Side-chain swaps in a minibinder against a PemK/MazF family toxin

The target was a type II toxin-antitoxin system PemK/MazF family toxin from Phenylobacterium sp.

Target sequence, possibly one domain of the protein: MALPKPDVGLVIRFNYLWRRERDQGRDNARHPRPCAIILSHRRAADGLTIVMVAPITHSAPTADEQALEIPLRVKDHLGLDDARSWVVTDEVNEFAWPGFDL

Starting binder sequence: NMSKKLKIKIFTFFFFLNALIAGGMSFEEALEEVGESSVVDSIQKEINKEYGDKEYFTKEEAIKILKENIDEFPEEAKEDIEKLN

Predicted complex (target, then binder):
């Protein structure tokens, strides 16, 4: 089975590690969550494709949090539910595609 | 010299465009759809913090950023981006 290409505009389920969790000393997340692929580029040193993902949440941002609400037409195309959703934009995870032990 | 926060927001703008295009919308339709959403207002606010109110996130600026970052898009999208005016 061929792996899908990690294109900008896709939502994948990824074991996203939040900055808060990392600051608490955790080194991995065990539960996948929807994440937006917002950048994909080839690393020159080894030719690997590096994917940058931002997490998607139903939690409305507080005044101090940075997030962009996903437009309804975008949610329709992505197959997300009709509940309000946000891409969190003040943190990301990066990894070499296709990621570890997927 | 954009901040990391602003870069992430602009990449998220690209994410929205690419998602709509993958779903069958033209670049022009996708740009109009996302451009009329709250996303542009949020990006404009971050630009105002960093650059003051003399830098505007307009259709023209979005096109410039798309062209400057064209290698981040799949090959099938590059021709459409190059045609934007």
């Amino acid at each position: 089975m061929a792996l899908p290409k990690p294109d900008v505009g896709l939502v994948i389920r990824f074991n996203y590690l939040w900055r808060r969790e990392r600051d608490q000393g955790r080194d991995n997340a065990r539960h996948p969550r929807p994440c937006a692929i917002i950048l994909s580029h080839r690393r020159a040193a080894d030719g690997l494709t590096i994917v940058m993902v931002a997490p998607i949440t139903h939690s409305a941002p507080t005044a101090d949090e940075q997030a962009l609400e996903i437009p309804l037409r975008v949610k329709d195309h992505l197959g997300l539910d009709d509940a309000r959703s946000w891409v969190v934009t003040d943190e990301v995870n990066e990894f070499a595609w296709p990621g570890f032990d997927l | 010299n954009m901040s990391k926060k602003l870069k992430i927001k602009i990449f998220t703008f690209f994410f929205f465009l690419n998602a709509l295009i993958a779903g069958g919308m033209s670049f022009e339709e996708a740009l109009e759809e996302v451009g009329e959403s709250s996303v542009v207002d949020s990006i404009q606010k971050e630009i105002n913090k960093e650059y003051g109110d003399k830098e505007y996130f307009t259709k023209e600026e979005a096109i410039k950023i798309l062209k400057e970052n064209i290698d981040e898009f799949p090959e099938e999208a590059k021709e459409d981006i190059e045609k934007l005016n």

Every structure and binding outcome here was computed, and none was measured in an experiment.

The first variant made the binder swaps K5L, F11L and A19I, all in helix 1. K5 had grazed target T89, F11 had rested on target I38, L39 and M52, and A19 had sat against target G9 and L78. The combination was predicted to be severely damaging, so the starting design remained the current lead. L5 reached target D90, but the binder shifted, with L11 losing target M52 and I19 losing target G9. Isoleucine may have been too bulky for the space alanine occupied.

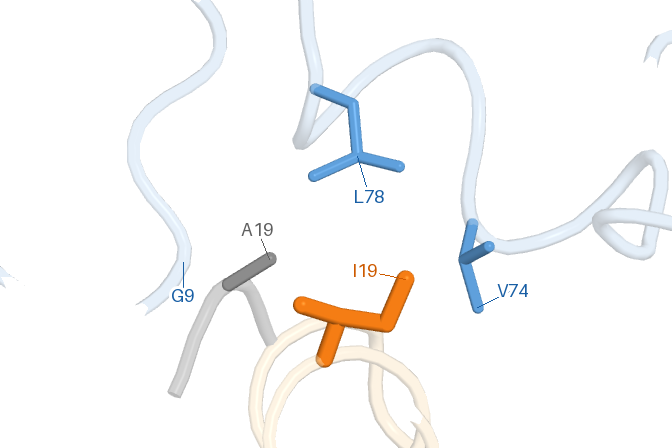
A19I is shown with target G9, V74 and L78, with the old side chain in gray, the new one in orange and target residues in blue. In every panel, a dashed line is a polar contact in that particular model; some don't hold up in repeat predictions, and the text doesn't count them.

Next came F11Y and F14M in helix 1, replacing the ring on target I38, L39 and M52 and another that only brushed target V8. These swaps were predicted to be tolerated, with essentially no change, and were not kept. Y11 held the same partners and M14 stayed peripheral, although binder T12 lost target T89. Tyrosine probably substituted well because it preserved phenylalanine's flat ring.

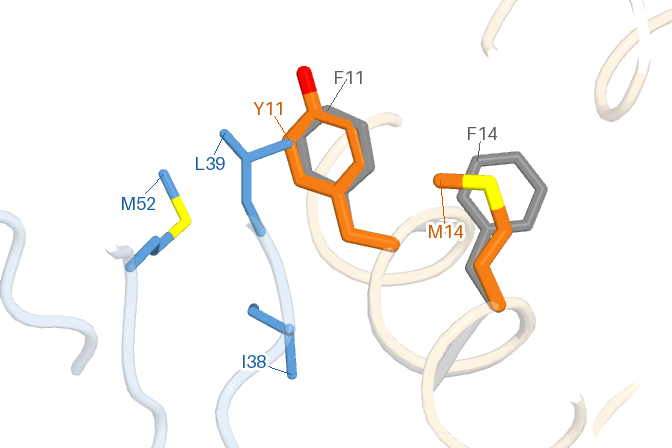
F11Y and F14M are shown with target I38, L39 and M52.

The third variant combined K9L, N18R and E68K. In helix 1, K9 had lain on target L68 and T89, and N18 on target V8, while E68 in helix 4 had no steady partner. The set was predicted to be advantageous and became the current lead. L9 and R18 kept those partners, and K68 stayed unengaged. Binder K5 gained target Q66 and binder E76 gained target H41 and R42, though binder V39 left target P71. Leucine plausibly suited the hydrophobic target L68 better than a charged lysine did, but no swap could be credited alone.

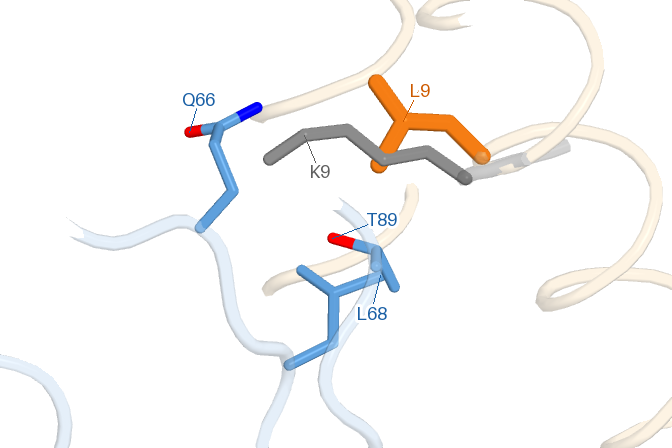
K9L is shown with target Q66, L68 and T89.

L9P and L20F were then made in helix 1, where L9 had touched target L68 and T89, and L20 target R73 and V74. This pair was predicted to be severely damaging and was dropped. The binder could no longer be placed reliably on the target. Proline lacks the backbone hydrogen-bond donor that a helix uses and may have distorted helix 1, while the larger F20 may have crowded its site.

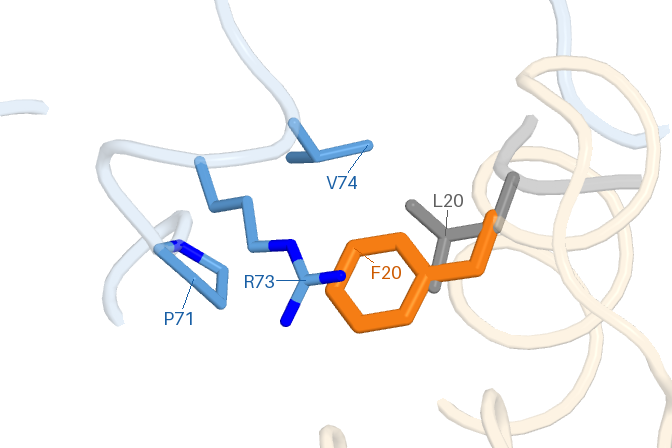
L20F is shown with target P71, R73 and V74.

Another helix 1 variant carried F15H and L20S. F15 had nestled among target G9, L10, V11, A36, I38 and L78, and L20 had leaned on target R73 and V74. The swaps were predicted to be highly damaging, and the current lead stood. No dependable bound arrangement emerged, probably because the more polar histidine and serine covered these largely hydrophobic surfaces poorly.

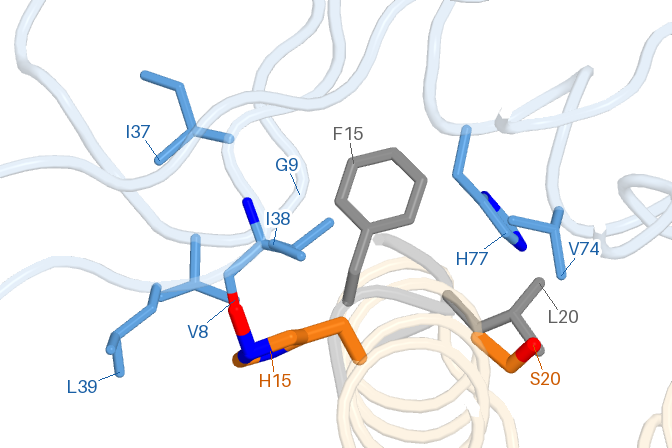
F15H and L20S are shown with target residues including G9, I38, V74 and H77.

The sixth variant introduced T12I, R18L and E76D. In helix 1, T12 had contacted target L68, V87 and T89, and R18 target V8. E76, in helix 5, had touched target H41 and hydrogen-bonded to the backbone of target R42. Predicted to be severely damaging, the set was discarded. I12 added target I38 and L18 kept target V8, but the shorter D76 lost its partners. Binder F11 and F15 also shed contacts, suggesting that the larger I12 disturbed its neighbours.

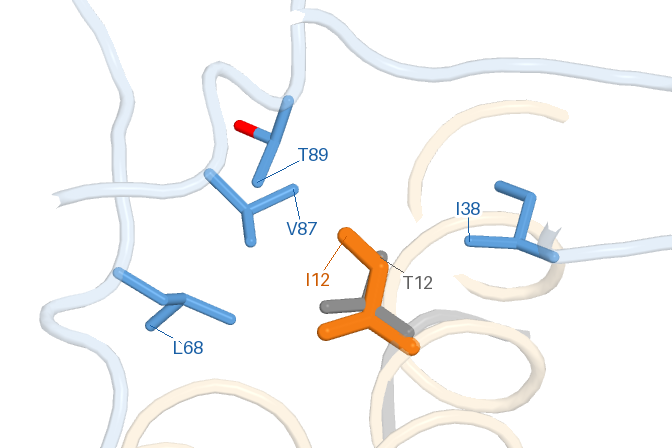
T12I is shown with target I38, L68, V87 and T89.

K5R, F11I and S38T followed. K5 had touched target Q66, F11 had covered target I38, L39 and M52, and S38 in helix 3 had skimmed target L68 and E69. The variant was predicted to be damaging and was set aside. R5 and I11 retained their partners and T38 remained marginal, but binder F15 lost target L10 and V11. Isoleucine, which branches close to the backbone, may have seated helix 1 differently.

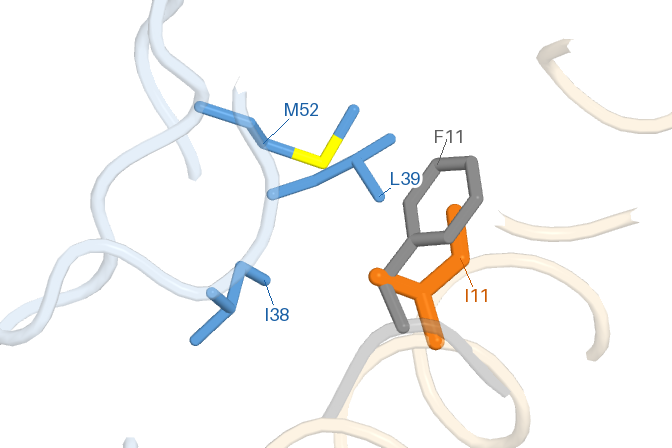
F11I is shown with target I38, L39 and M52.

The eighth variant paired F11W with A19S. F11 had lain across target I38, L39 and M52, while A19 had met target G9 and L78 and made a backbone hydrogen bond to target H77. The pair was predicted to be damaging, leaving the current lead in place. W11 lost target I38, and S19 made only glancing contacts. The double ring may have fitted poorly, and serine's hydroxyl may have been ill suited to a nonpolar spot.

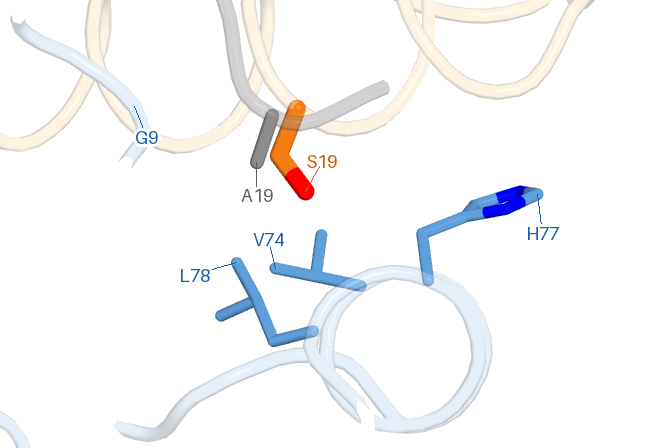
A19S is shown with target G9, V74, H77 and L78.

F11L, F16K and P74D were tried together. F11 had touched target I38, L39 and M52, F16 in helix 1 had touched target I70, P71, V74 and V87, and the loop residue P74 had touched target L39. These swaps were predicted to be severely damaging and were not retained. Modelling gave no trustworthy complex. A likely cause was the placement of charges against hydrophobic surface, where they would give up water without finding a partner.

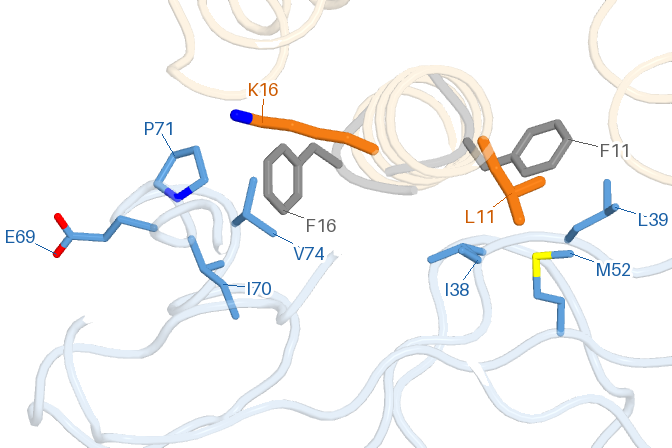
F16K and F11L, overlaid on the earlier design's pose, are shown with target residues including I38, M52, I70 and V74.

The tenth variant changed helix 1 with L9A, F11I and G23L. L9 had rested on target L68 and T89, F11 on target I38, L39 and M52, and G23 had made a backbone hydrogen bond to target H77. The result was predicted to be damaging, so the current lead stayed. L23 reached target R73 and H77 and I11 kept its partners, but A9 scarcely reached the target, and binder F15 again lost target L10 and V11. The added packing apparently did not repay these losses.

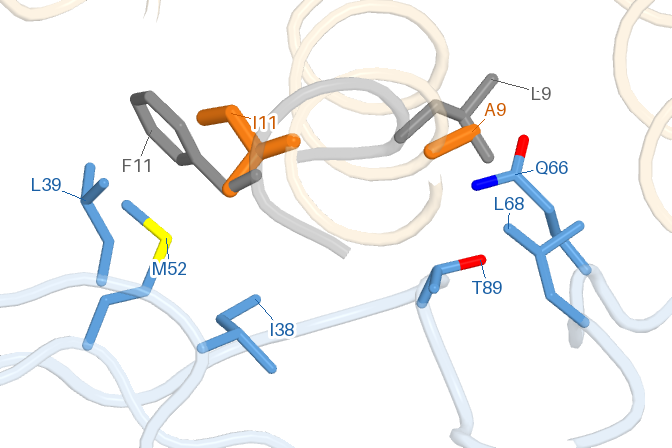
F11I and L9A are shown with target I38, L39, M52, Q66, L68 and T89.

Next were F11I, T12I and M25V. F11 had contacted target I38, L39 and M52, T12 had contacted target L68, V87 and T89, and M25, in a loop, had brushed target R73. This variant was predicted to be highly damaging and was dropped. V25 changed little, but I11 lost target M52, I12 lost target V87, and binder F15 lost part of its pocket. Adjacent isoleucines may have kept the helix from settling.

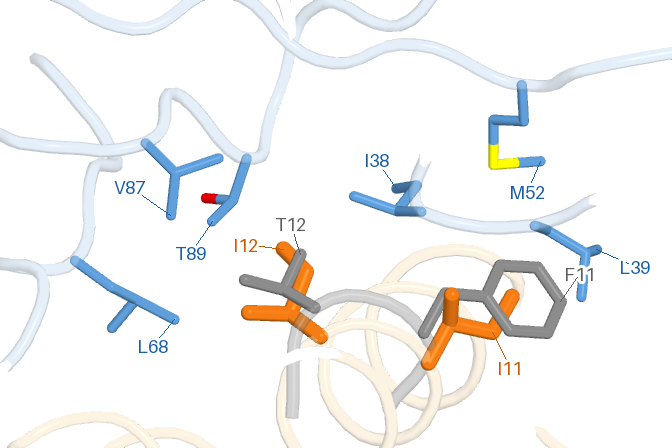
T12I and F11I are shown with target I38, L39, M52, L68, V87 and T89.

The twelfth variant carried L20I and E76H. L20 had lain against target R73 and V74, and E76 had engaged target H41 and the backbone of target R42. The pair, predicted to be severely damaging, was not kept. No reliable binding position was found, so there were no new contacts to explain the result. Altered branching at position 20 or loss of the glutamate could have contributed.

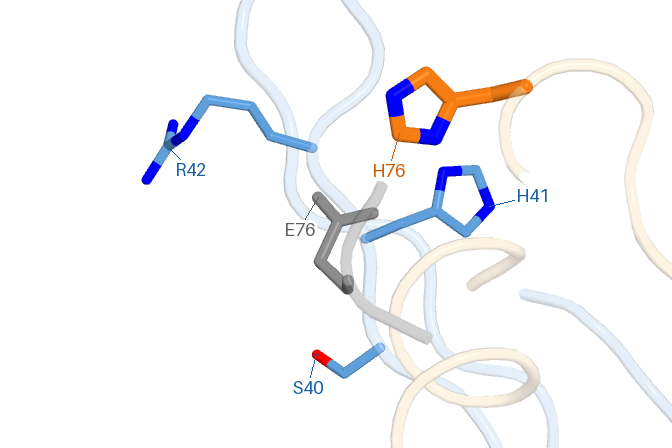
E76H, overlaid on the earlier design's pose, is shown with target S40, H41 and R42.

T12I was then paired with R18I. T12 had sat on target L68, V87 and T89, and R18 on target V8. The swaps were predicted to be severely damaging, and the current lead was unchanged. I18 still met target V8. I12 gained target I38 but lost target T89, which binder I8 and L9 also lost. The bulkier residue may have pushed this stretch of helix away from that threonine.

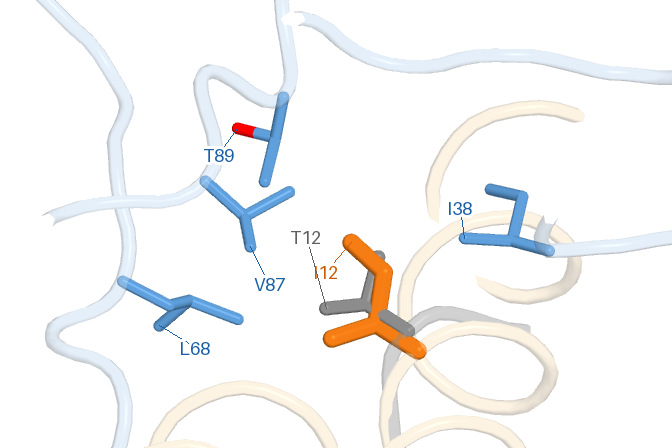
T12I is shown with target I38, L68, V87 and T89.

The fourteenth variant made S37T and E46R. S37, in a loop, had only grazed target P71, and E46 in helix 3 had no steady target contact. The pair was predicted to be advantageous and became the current lead. T37 settled on target P71, probably helped by its extra methyl group, and the long R46 hydrogen-bonded to target Q66. Binder K5 gained a salt bridge with target D90, while binder E76 lost its hydrogen bond to target R42. Either swap, or both, could have supplied the gain.

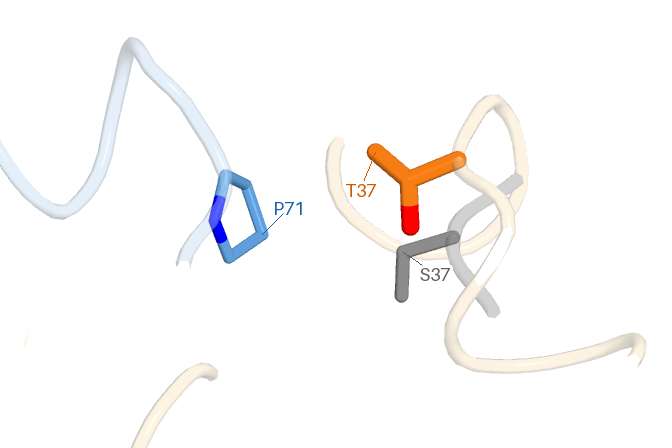
S37T is shown with target P71.

F16H and R46Y came next. F16 now lay among target L68, I70, P71, V74 and V87, and R46 had its hydrogen bond to target Q66. The variant was predicted to be damaging and was set aside. H16 lost target V87, whereas Y46 touched target Q66 and hydrogen-bonded to the backbone of target E65 and A67. Those bonds may not have made up for a smaller, more polar ring in a hydrophobic site.

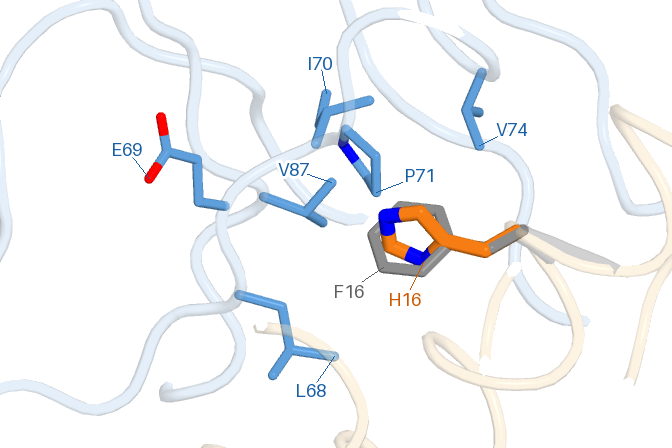
F16H is shown with target L68, E69, I70, P71, V74 and V87.

The sixteenth variant combined A22V and R46L. A22 in helix 1 had lightly touched target H77, and R46 had hydrogen-bonded to target Q66. These swaps were predicted to be damaging, so the current lead stood. Neither new residue held a steady target contact, and the salt bridge from binder K5 to target D90 disappeared. Leucine's side chain cannot hydrogen-bond, which probably explained part of the loss.

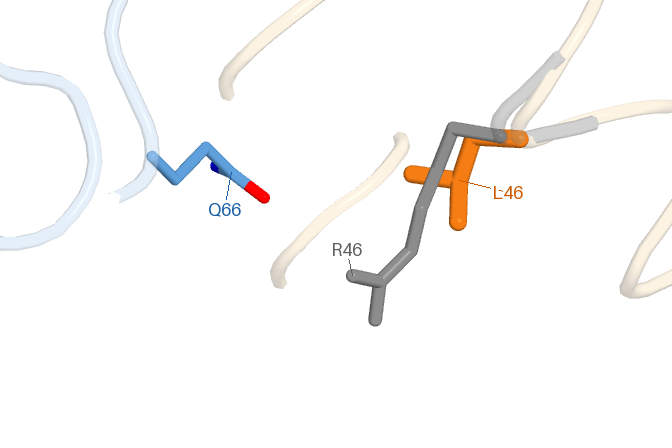
R46L is shown with target Q66.

F11I and T12I were then made as a pair. F11 had rested on target I38, L39 and M52, and T12 on target L68, V87 and T89. The pair was predicted to be severely damaging and was discarded. Both isoleucines kept those partners, so their own contacts did not explain the outcome. Binder K5, I8 and L9 lost contacts with target Q66 or T89, again suggesting a change in how helix 1 sat.

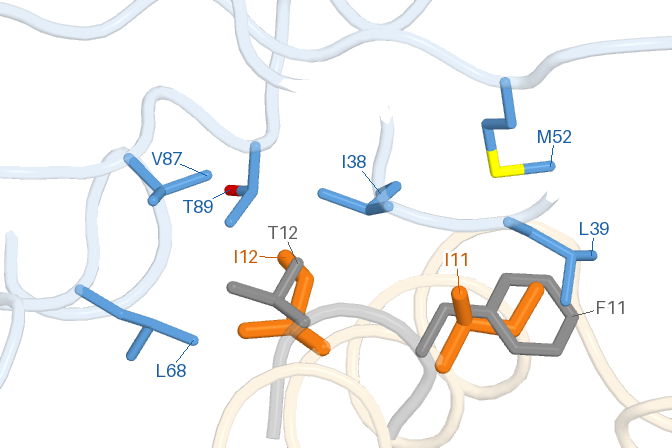
T12I and F11I are shown with target I38, L39, M52, L68, V87 and T89.

The best design overall was the fourteenth variant, which carried K9L, N18R, S37T, E46R and E68K. Together these swaps were predicted to be strongly advantageous over the start, and the interface was modelled with confidence.

Final binder sequence: NMSKKLKILIFTFFFFLRALIAGGMSFEEALEEVGETSVVDSIQKRINKEYGDKEYFTKEEAIKILKKNIDEFPEEAKEDIEKLN

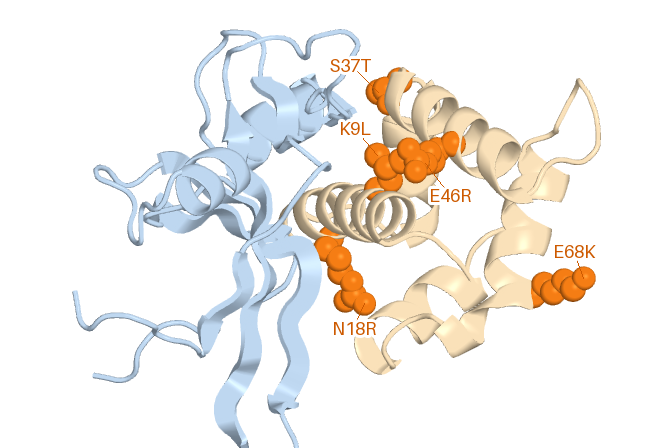
The whole final complex is shown with the target in pale blue, the binder in pale orange and the side chains that differ from the start as orange spheres.

The predictions favored a binder that laid a largely hydrophobic face of helix 1 on the target. Binder F15 filled the site around target V11, A36, I38 and L78, and binder F16 the site around target I70, P71, V74 and V87. Position 11 suited phenylalanine or tyrosine against target I38, L39 and M52. Among these rings, the favored binder residues were small ones, T12 and A19, flanked by the aliphatic I8, L9 and L20. At the rim, the best design placed binder T37 on target P71 and used long polar side chains, pairing binder R46 with target Q66, binder K5 with target D90, binder E33 with target R73 and binder E76 with target H41.

The predictions disfavored polar or charged replacements at binder positions 15 and 16, leucine, isoleucine or tryptophan at 11, proline or alanine at 9, and every replacement tried at 19, 20 and 76. Each variant containing T12I was predicted to be severely damaging, even when the isoleucine gained a contact. Because the swaps always came in groups, these preferences remained inferences, but they consistently pointed to preserving the fit of helix 1 while adding contacts around its edge.